# Side-chain requirements for a minibinder against a deaminase domain

The site on this CMP/dCMP-type deaminase domain-containing protein poses a mixed chemical problem. Nonpolar and aromatic side chains lie among aspartates on a surface built from helix, strand and loop. A binder has to cover the nonpolar patches without leaving nearby carboxylates or backbone groups cut off from hydrogen-bonding partners.

Target sequence: MNERQTKWDRRYVGLAQHVAGWSKDPSTKVGAVLVRPNNSVASTGFNGFPPGHDDSPELYADRGYKYQHVVHAEVNALNFLGSPATGFTLYTSFPCCPNCMEAAGEAGVKRVAFPVIDYAGRDPGWVAEWNQRIDEALEVARRYNIEVRWVDV

Starting minibinder, 90 residues: MKKKLTEKERKEIAEKLKEFLKDVSVYETTGYSKYERNKRQIKSLIRKVEEGEDKVDEEYVNGVLKNIANYMPEVKEKIEKKFGIKIEDQ

Predicted complex (target, then binder):
């Protein structure tokens, strides 16, 4: 059972990583996969401007514009599902931010799984920022009783 | 050019990491704590060291340990003593 679920967790984090590659954001590529309790895929999403929006590289290079209009992978996956995600597992290619964890909880997501972060060689400021944001996201998960799984990839 | 860890070095590092994992595991209280995150990071590092992944050299191992120490200052001294490294403040 734990070995079987570890295999599925690695598969779906791997799928989220593949979906991340579809993002047109040149600097930040995140993918998400929503999975039903029976391990079937229900939805996918990647970060980007909304459907029908101009996707030109200049808009992604404009940090102010990007932050105002880019939709997170997790939110896209939840929106494209078109229904509550009660009991689903959300797989992501990078740990959820607090807002995305809130959205998952509101949708009824039961589990979130993402890769163990490789911090080696990363900028210290980036590491400090993400340690703090992840702690906030974990507190959101605790409040919603969302199980968090760290996947070793 | 960085040197790959020898088989002897991999075994020594993995053993130290497993001992450290036991020490950190006394802090485990919930699946949401920073202690659980660090435990997972240590377990992943042990696997990578034992499997001999190409990117995993001494500098790689020390980088992961420095991040853990910065994030969990209460274990900094234990890391420094066990692994023989000095971790500068911030």
């Amino acid at each position: 059972m734990n070995e079987r679920q570890t295999k599925w967790d690695r598969r779906y984090v791997g799928l989220a990583q593949h979906v991340a590659g579809w993002s047109k954001d040149p600097s930040t590529k995140v993918g998400a996969v929503l999975v039903r309790p029976n391990n079937s895929v229900a939805s996918t999403g990647f970060n980007g401007f909304p459907p029908g929006h101009d996707d030109s590289p200049e808009l992604y290079a404009d940090r102010g514009y990007k932050y105002q209009h880019v939709v997170h992978a997790e939110v896209n996956a939840l929106n494209f599902l078109g229904s509550p995600a009660t009991g689903f597992t959300l797989y992501t290619s990078f740990p959820c931010c607090p807002n995305c964890m809130e959205a998952a909880g509101e949708a009824g997501v039961k589990r979130v799984a993402f890769p163990v972060i490789d911090y080696a060689g990363r900028d210290p400021g980036w590491v400090a920022e993400w340690n703090q944001r992840i702690d906030e996201a974990l507190e959101v998960a605790r409040r919603y009783n969302i199980e968090v799984r760290w996947v070793d990839v | 050019m960085k040197k790959k860890l020898t088989e002897k070095e991999r075994k020594e590092i993995a053993e130290k990491l497993k001992e450290f994992l036991k020490d950190v595991s006394v802090y485990e209280t919930t699946g949401y704590s920073k202690y659980e995150r660090n435990k997972r990071q240590i377990k992943s590092l042990i696997r990578k060291v034992e499997e001999g992944e190409d990117k995993v050299d001494e500098e790689y191992v020390n980088g992961v340990l420095k991040n853990i120490a910065n994030y969990m200052p209460e274990v900094k001294e234990k890391i420094e003593k066990k692994f023989g490294i000095k971790i500068e403040d911030q």

All structures described here are computed models, and the effects on binding are predictions that no experiment has tested.

In the starting design, binder helix 2 runs past target residues Ile134, Trp150, Val116 and Asp152. Helix 3 meets the target loop around Asp118 and the target helix bearing Asn131 and Asp135. From a binder loop, Tyr32 rests against the target's Ala141, Arg142, Ile146 and Val148 and hydrogen-bonds to the Ile146 backbone.

Each mutant is built from and compared with the template, meaning the best design so far. All mutations are in the binder, and all residues numbered above 90 belong to the target.

## Gly63Ser

Gly63, in helix 3, makes no lasting contact with the target. With serine in its place, the design is expected to be a stronger binder and becomes the template. Ser63 rests against target Ala120, so the gain may come from filling a small gap beside the loop. Replacing a flexible glycine could also steady the helix.

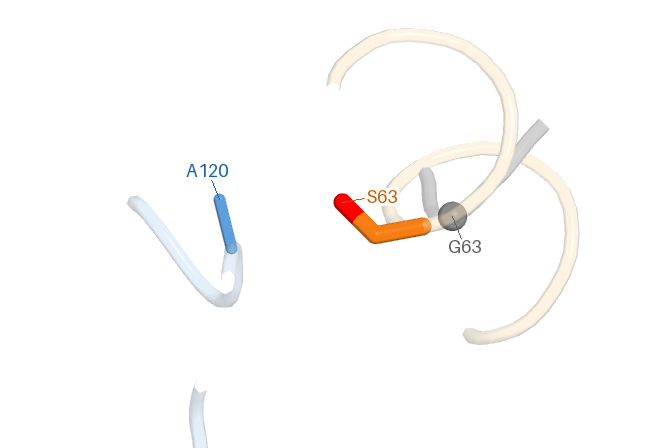
Gly63Ser beside target Ala120, with the old residue in gray, the new side chain in orange and the target in blue. In every panel, a dashed line is a polar contact in that particular model; a bond that most other predictions lack is treated as absent in the text.

## Ser44Phe

Ser44, in helix 2, touches target Val116 and hydrogen-bonds to Asp152. The phenylalanine mutant is expected to be a weaker binder and is set aside. Its position on the target cannot be modeled reliably, so its contacts are unknown. A phenyl ring cannot replace the hydroxyl's hydrogen bond, however, and may be too bulky for this spot.

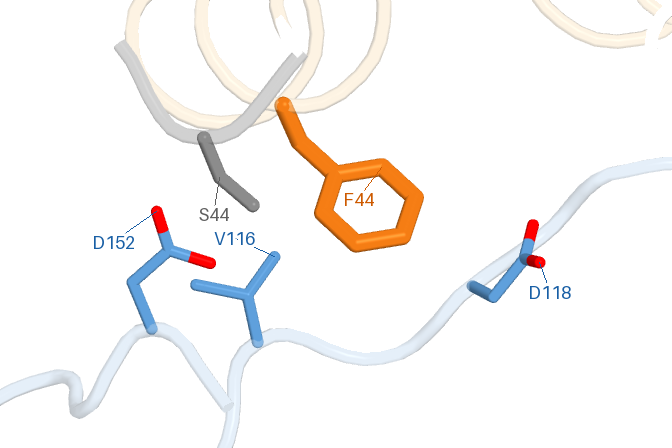
Ser44Phe with target Val116, Asp118 and Asp152.

## Arg40Gln and Gln41Ile

In helix 2, Arg40 lies against target Trp150, while Gln41 touches Val116 and hydrogen-bonds to the Ile117 backbone. Changing them to glutamine and isoleucine gives what is expected to be a much stronger binder, and both mutations are carried forward.

Gln40 stays on Trp150, and Ile41 contacts Val116 and Asp118. Elsewhere, binder Lys48 gains a salt bridge to Asp118, and binder Val64 settles against Asp118 and Ala120. The binder's Arg37 loses its salt bridge to Asp135, and its Asn67 no longer leans on Tyr119. A compact nonpolar residue at position 41 may let both helices seat better around the target loop, although the effects of the two mutations cannot be separated.

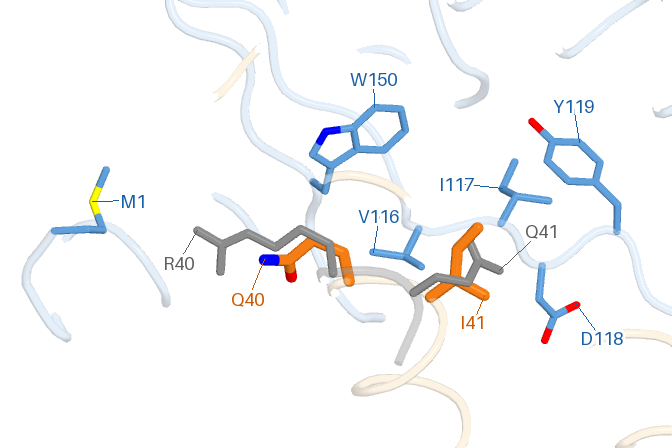
Arg40Gln and Gln41Ile among target residues including Val116, Ile117, Asp118, Tyr119 and Trp150.

## Gly31Val and Ile41Tyr

Gly31, in a binder loop, only grazes target Val148 and Trp150, whereas Ile41 sits against Val116 and Asp118. This mutant, which enlarges both residues, is expected to be a much weaker binder, and the template stands. No dependable arrangement of the complex emerges. Tyrosine may crowd the target loop, or the branched valine may strain the binder's own loop; either could account for the loss.

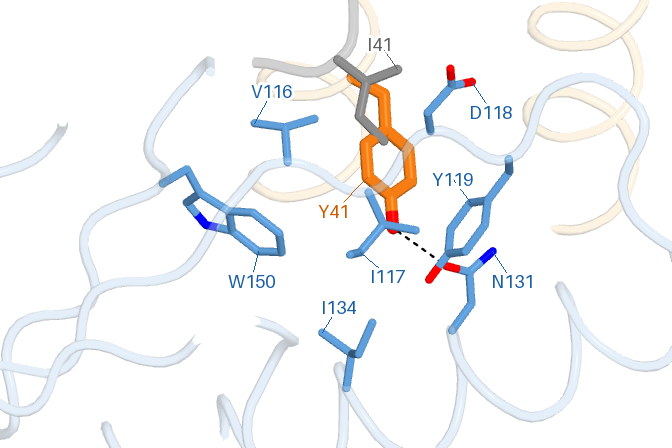
Ile41Tyr with target Val116, Ile117, Asp118, Tyr119, Asn131, Ile134 and Trp150.

## Asp23Glu

Asp23 lies in helix 1 and has no persistent partner on the target. Lengthening it to glutamate leaves predicted binding about the same, and the mutation is not kept. Glu23 does not engage the target either, which fits a change that preserves charge outside the interface.

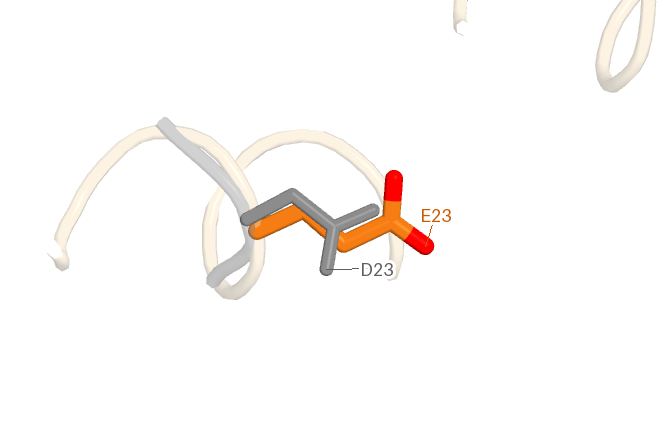
Asp23Glu, with no target residue near enough to be drawn.

## Ile41Arg and Lys48Leu

These helix 2 residues share a partner: Ile41 contacts target Asp118 as well as Val116, and Lys48 forms a salt bridge with Asp118. A much weaker binder is expected when they become arginine and leucine, so neither change is retained. The modeled placement is too uncertain to supply contacts. Leucine cannot form the salt bridge, and a long, charged arginine may fit poorly where isoleucine sat, but the share of each is unknown.

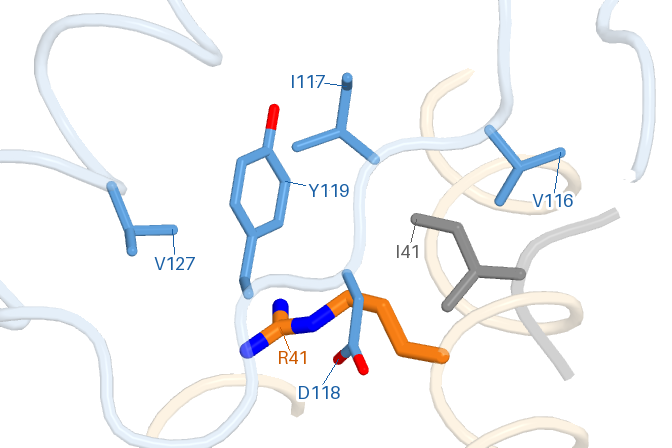
Ile41Arg with target Val116, Ile117, Asp118, Tyr119 and Val127.

## Asn67Phe

In the current template, Asn67 of helix 3 hydrogen-bonds to the backbone of target Asp118 and Tyr119 and touches Val127. Phenylalanine here is expected to make a weaker binder, and asparagine stays. The ring lies against Tyr119 and Val127 but cannot bond to the backbone, and binder Ser63 loses its hold on Ala120 and Gly121. Nonpolar contact apparently fails to repay the lost polar attachment to the loop.

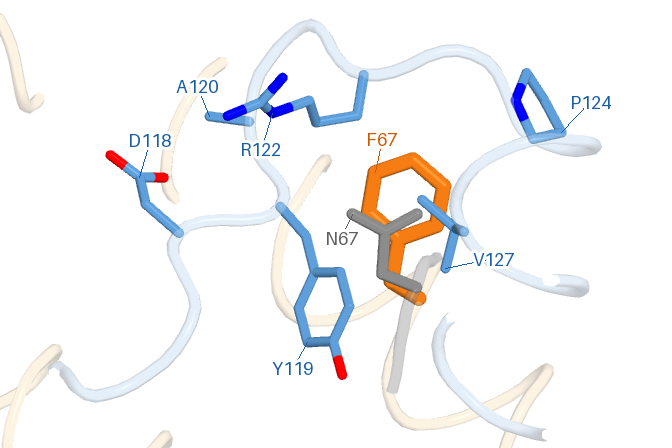
Asn67Phe with target Asp118, Tyr119, Ala120, Arg122, Pro124 and Val127.

## Tyr60Phe

Tyr60, in helix 3, hydrogen-bonds to target Asp118 and rests against both it and Ala120. Without the hydroxyl, the mutant is expected to bind about as well as the template, which remains in place. Phe60 keeps only the Ala120 contact. The hydrogen bond seems dispensable, perhaps because Asp118 still has binder Lys48 as a partner.

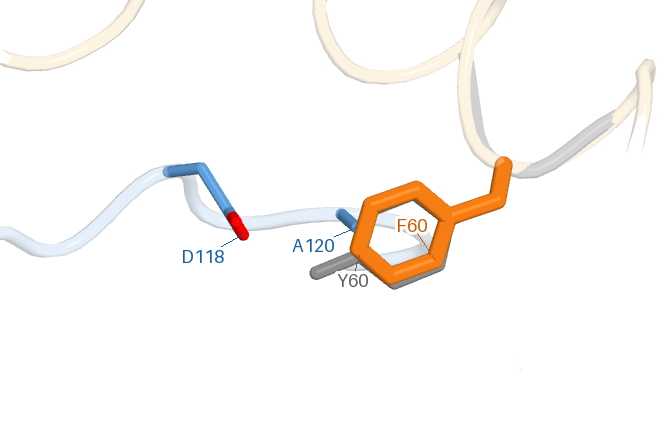
Tyr60Phe beside target Asp118 and Ala120.

## Lys39Tyr and Asn67Leu

Lys39, in helix 2, has no regular contact with the target, while Asn67 bonds to the backbone of Asp118 and Tyr119 and touches Val127. The double mutant is expected to be a weaker binder and is dropped. Tyr39 remains out of contact. Leu67 meets Tyr119 without any backbone bonds, and binder Ile41 and Ser63 part from Asp118 and Ala120, respectively. The resemblance to Asn67Phe points to the missing amide, although an effect of Tyr39 is not excluded.

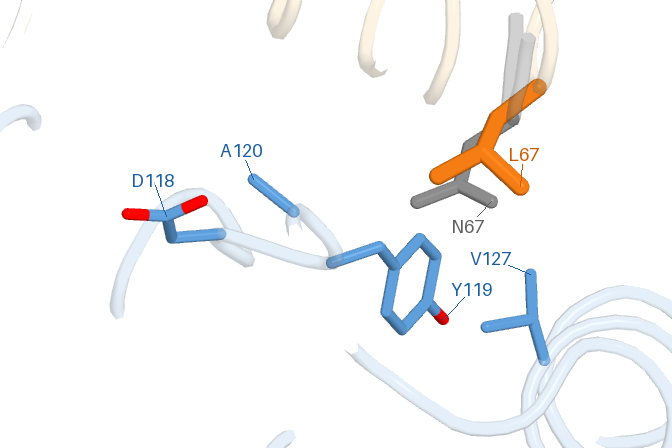
Asn67Leu with target Asp118, Tyr119, Ala120 and Val127.

## Val26Lys and Gly31Gln

Val26, in helix 1, makes no sustained target contact, and the loop residue Gly31 just brushes Val148 and Trp150. With lysine and glutamine at these positions, the mutant is expected to be a stronger binder, and it becomes the template. Lys26 stays off the interface, while Gln31 hydrogen-bonds to the backbone of Val148 in a target strand. That bond is a plausible source of the gain, but neither mutation is tested alone.

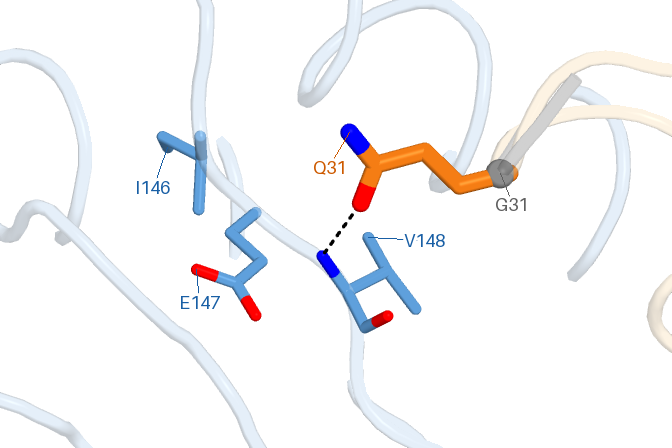
Gly31Gln beside target Ile146, Glu147 and Val148.

## Asn67Lys

Lysine replaces the helix 3 asparagine that touches target Val127 and bonds to the Asp118 and Tyr119 backbone. The result is expected to be a much weaker binder and is not carried forward.

Lys67 hydrogen-bonds to the backbone of Tyr119 and Arg122 and lies along Tyr119, Pro124 and Val127. However, the bond to the Asp118 backbone disappears, binder Ile41 and Val64 lose contact with Asp118, and binder Ser63 loses its bond to Gly121. The longer, charged side chain probably shifts the binder on the loop, at a cost that its new contacts do not cover.

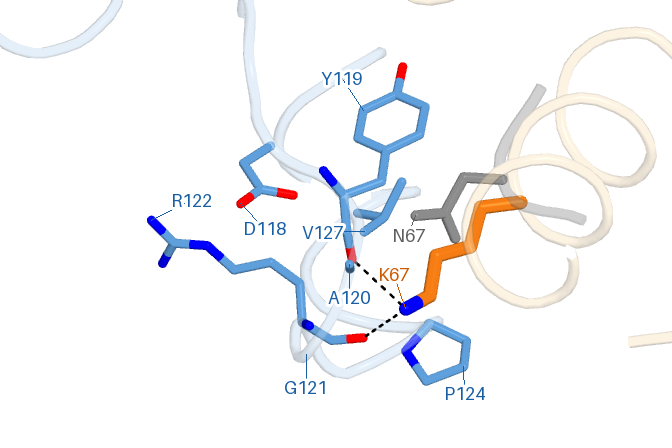
Asn67Lys with target Asp118 through Arg122, Pro124 and Val127.

## Glu36Phe and Val64Ser

Glu36, in helix 2, has no consistent target partner, whereas Val64, in helix 3, sits against Asp118 and Ala120. Mutating them to phenylalanine and serine is expected to yield a weaker binder, so the template is unchanged. Phe36 reaches target Trp150, but Ser64 only skims Ala120, and Asp118 also loses its contact with binder Ile41 and its backbone bond to binder Asn67. A looser fit around the loop may outweigh anything gained at Trp150.

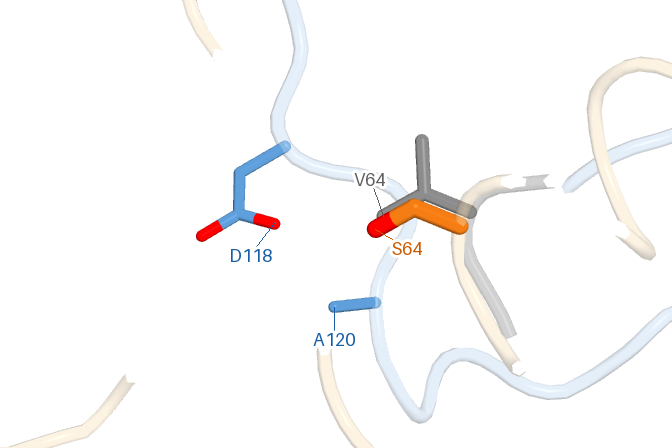
Val64Ser beside target Asp118 and Ala120.

## Tyr71Ser

Tyr71, in helix 3, lies against target Asn131 and Asp135 and hydrogen-bonds to the latter. The serine mutant is expected to be a comparable binder, and tyrosine is retained. Ser71 scarcely reaches Asn131. Binder Arg37 leaves Ile134, lies against Asn131 and forms a salt bridge with Asp135, which may compensate for the missing ring and its hydrogen bond.

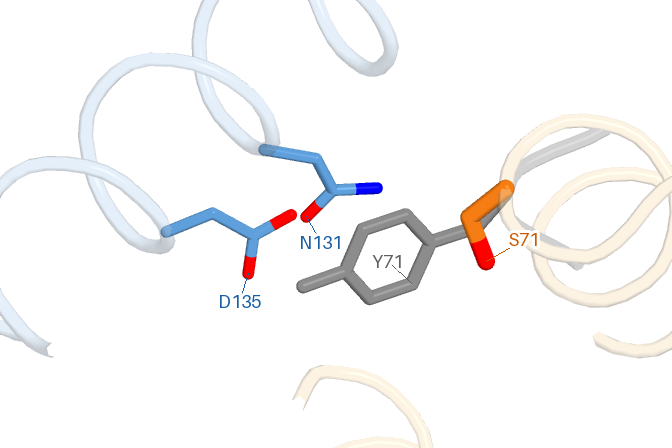
Tyr71Ser beside target Asn131 and Asp135.

## Glu88Lys

Glu88 sits in the loop at the binder's C-terminus, without a stable target contact. Reversing its charge makes no appreciable difference to expected binding, and the template stands. Lys88 also finds no partner, so it is probably too far from the site's aspartates to benefit from them.

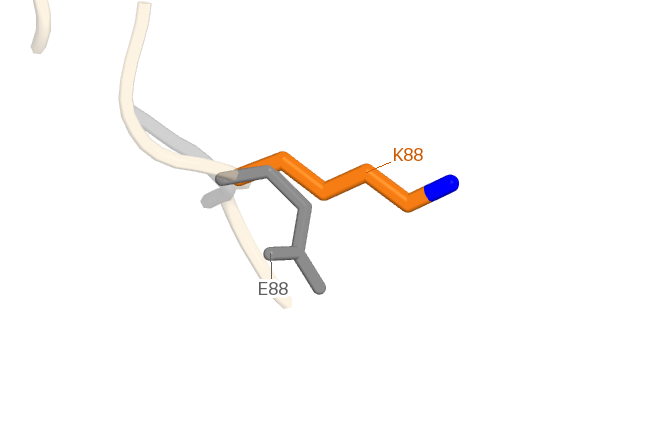
Glu88Lys, with no target residue within drawing distance.

## Ser44Asn

Asparagine replaces the helix 2 serine that touches target Val116 and hydrogen-bonds to Asp152. This mutant is expected to be neither a stronger nor a weaker binder and is not adopted. Asn44 reproduces the serine's interactions. Taken with Ser44Phe, this suggests that the position suits a small polar side chain able to donate a hydrogen bond.

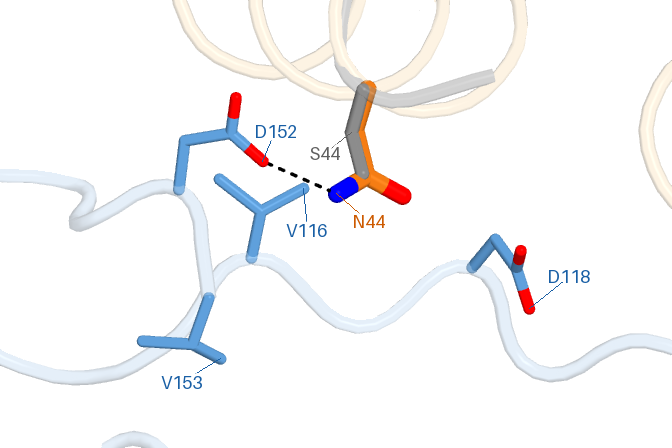
Ser44Asn with target Val116, Asp118, Asp152 and Val153.

## Glu36Phe and Tyr71Ser

This pairing alters Glu36, which has no settled target contact, and Tyr71, which engages Asn131 and Asp135. Binding is expected to stay roughly level, and neither mutation is kept. Phe36 meets target Trp150, Ser71 hardly contacts Asn131, and binder Arg37 rearranges as it does with Tyr71Ser alone. Because adding Glu36Phe changes little here, Val64Ser is the likelier cause of the loss in the earlier pair.

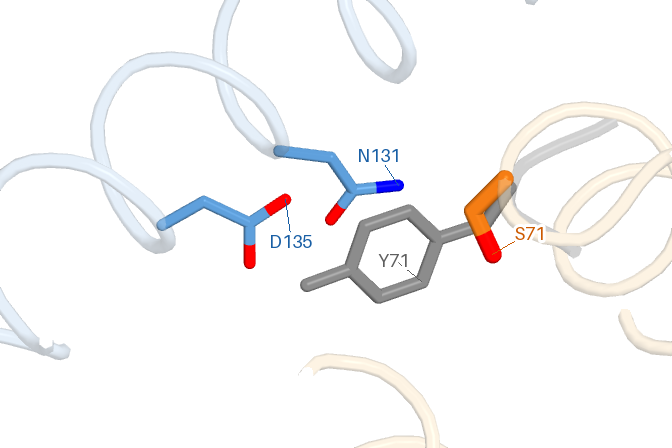
Tyr71Ser in the double mutant, with target Asn131 and Asp135.

## Arg47Glu

Arg47, in helix 2, lies against target Asp152 and forms a salt bridge with it. With glutamate there, the design is expected to be a much weaker binder, and arginine stays. Glu47 places a negative charge close to Asp152, and binder Ile41 and Tyr60 no longer rest against Asp118. Turning attraction into repulsion is the likely cause, and the disturbance appears to spread to the target loop.

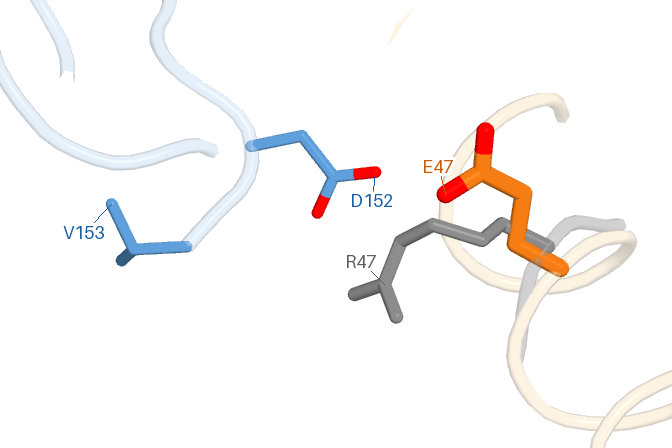
Arg47Glu beside target Asp152 and Val153.

## The resulting design

The best design overall is the template established by Val26Lys and Gly31Gln, which also carries Arg40Gln, Gln41Ile and Gly63Ser. It is expected to be a much stronger binder than the starting design, and its interface is modeled with confidence.

Final sequence: MKKKLTEKERKEIAEKLKEFLKDVSKYETTQYSKYERNKQIIKSLIRKVEEGEDKVDEEYVNSVLKNIANYMPEVKEKIEKKFGIKIEDQ

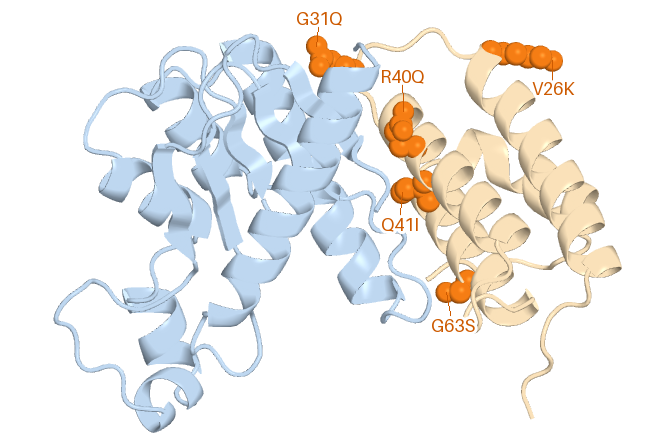
The whole final complex, with the target in pale blue, the binder in pale orange and side chains that differ from the start as orange spheres.

## What this target wants from a binder

The predictions favor a close fit around the target loop from Val116 to Gly121. The binder achieves it with compact nonpolar side chains at positions 41 and 64, serine at 63, a positive charge at 48 facing Asp118, and asparagine at 67 bonding to the backbone. Single mutations support the choices at 63 and 67, whereas the evidence for 41, 48 and 64 comes from paired changes.

Opposite target Asp152, the models favor a positive residue at 47 and a small hydrogen-bond donor at 44. Binder Gln31 and Tyr32 bond to the backbone of Val148 and Ile146, respectively, and binder Arg37 and Gln40 cover Trp150, although positions 32 and 37 are never varied. The Tyr60 hydroxyl and Tyr71 ring each appear dispensable, and an added ring at 36 brings no evident benefit.

The predictions argue against a negative charge at 47, a bulky ring at 44, and nonpolar or long cationic side chains at 67. With less certainty, they also disfavor large residues at 41 and a small polar residue at 64.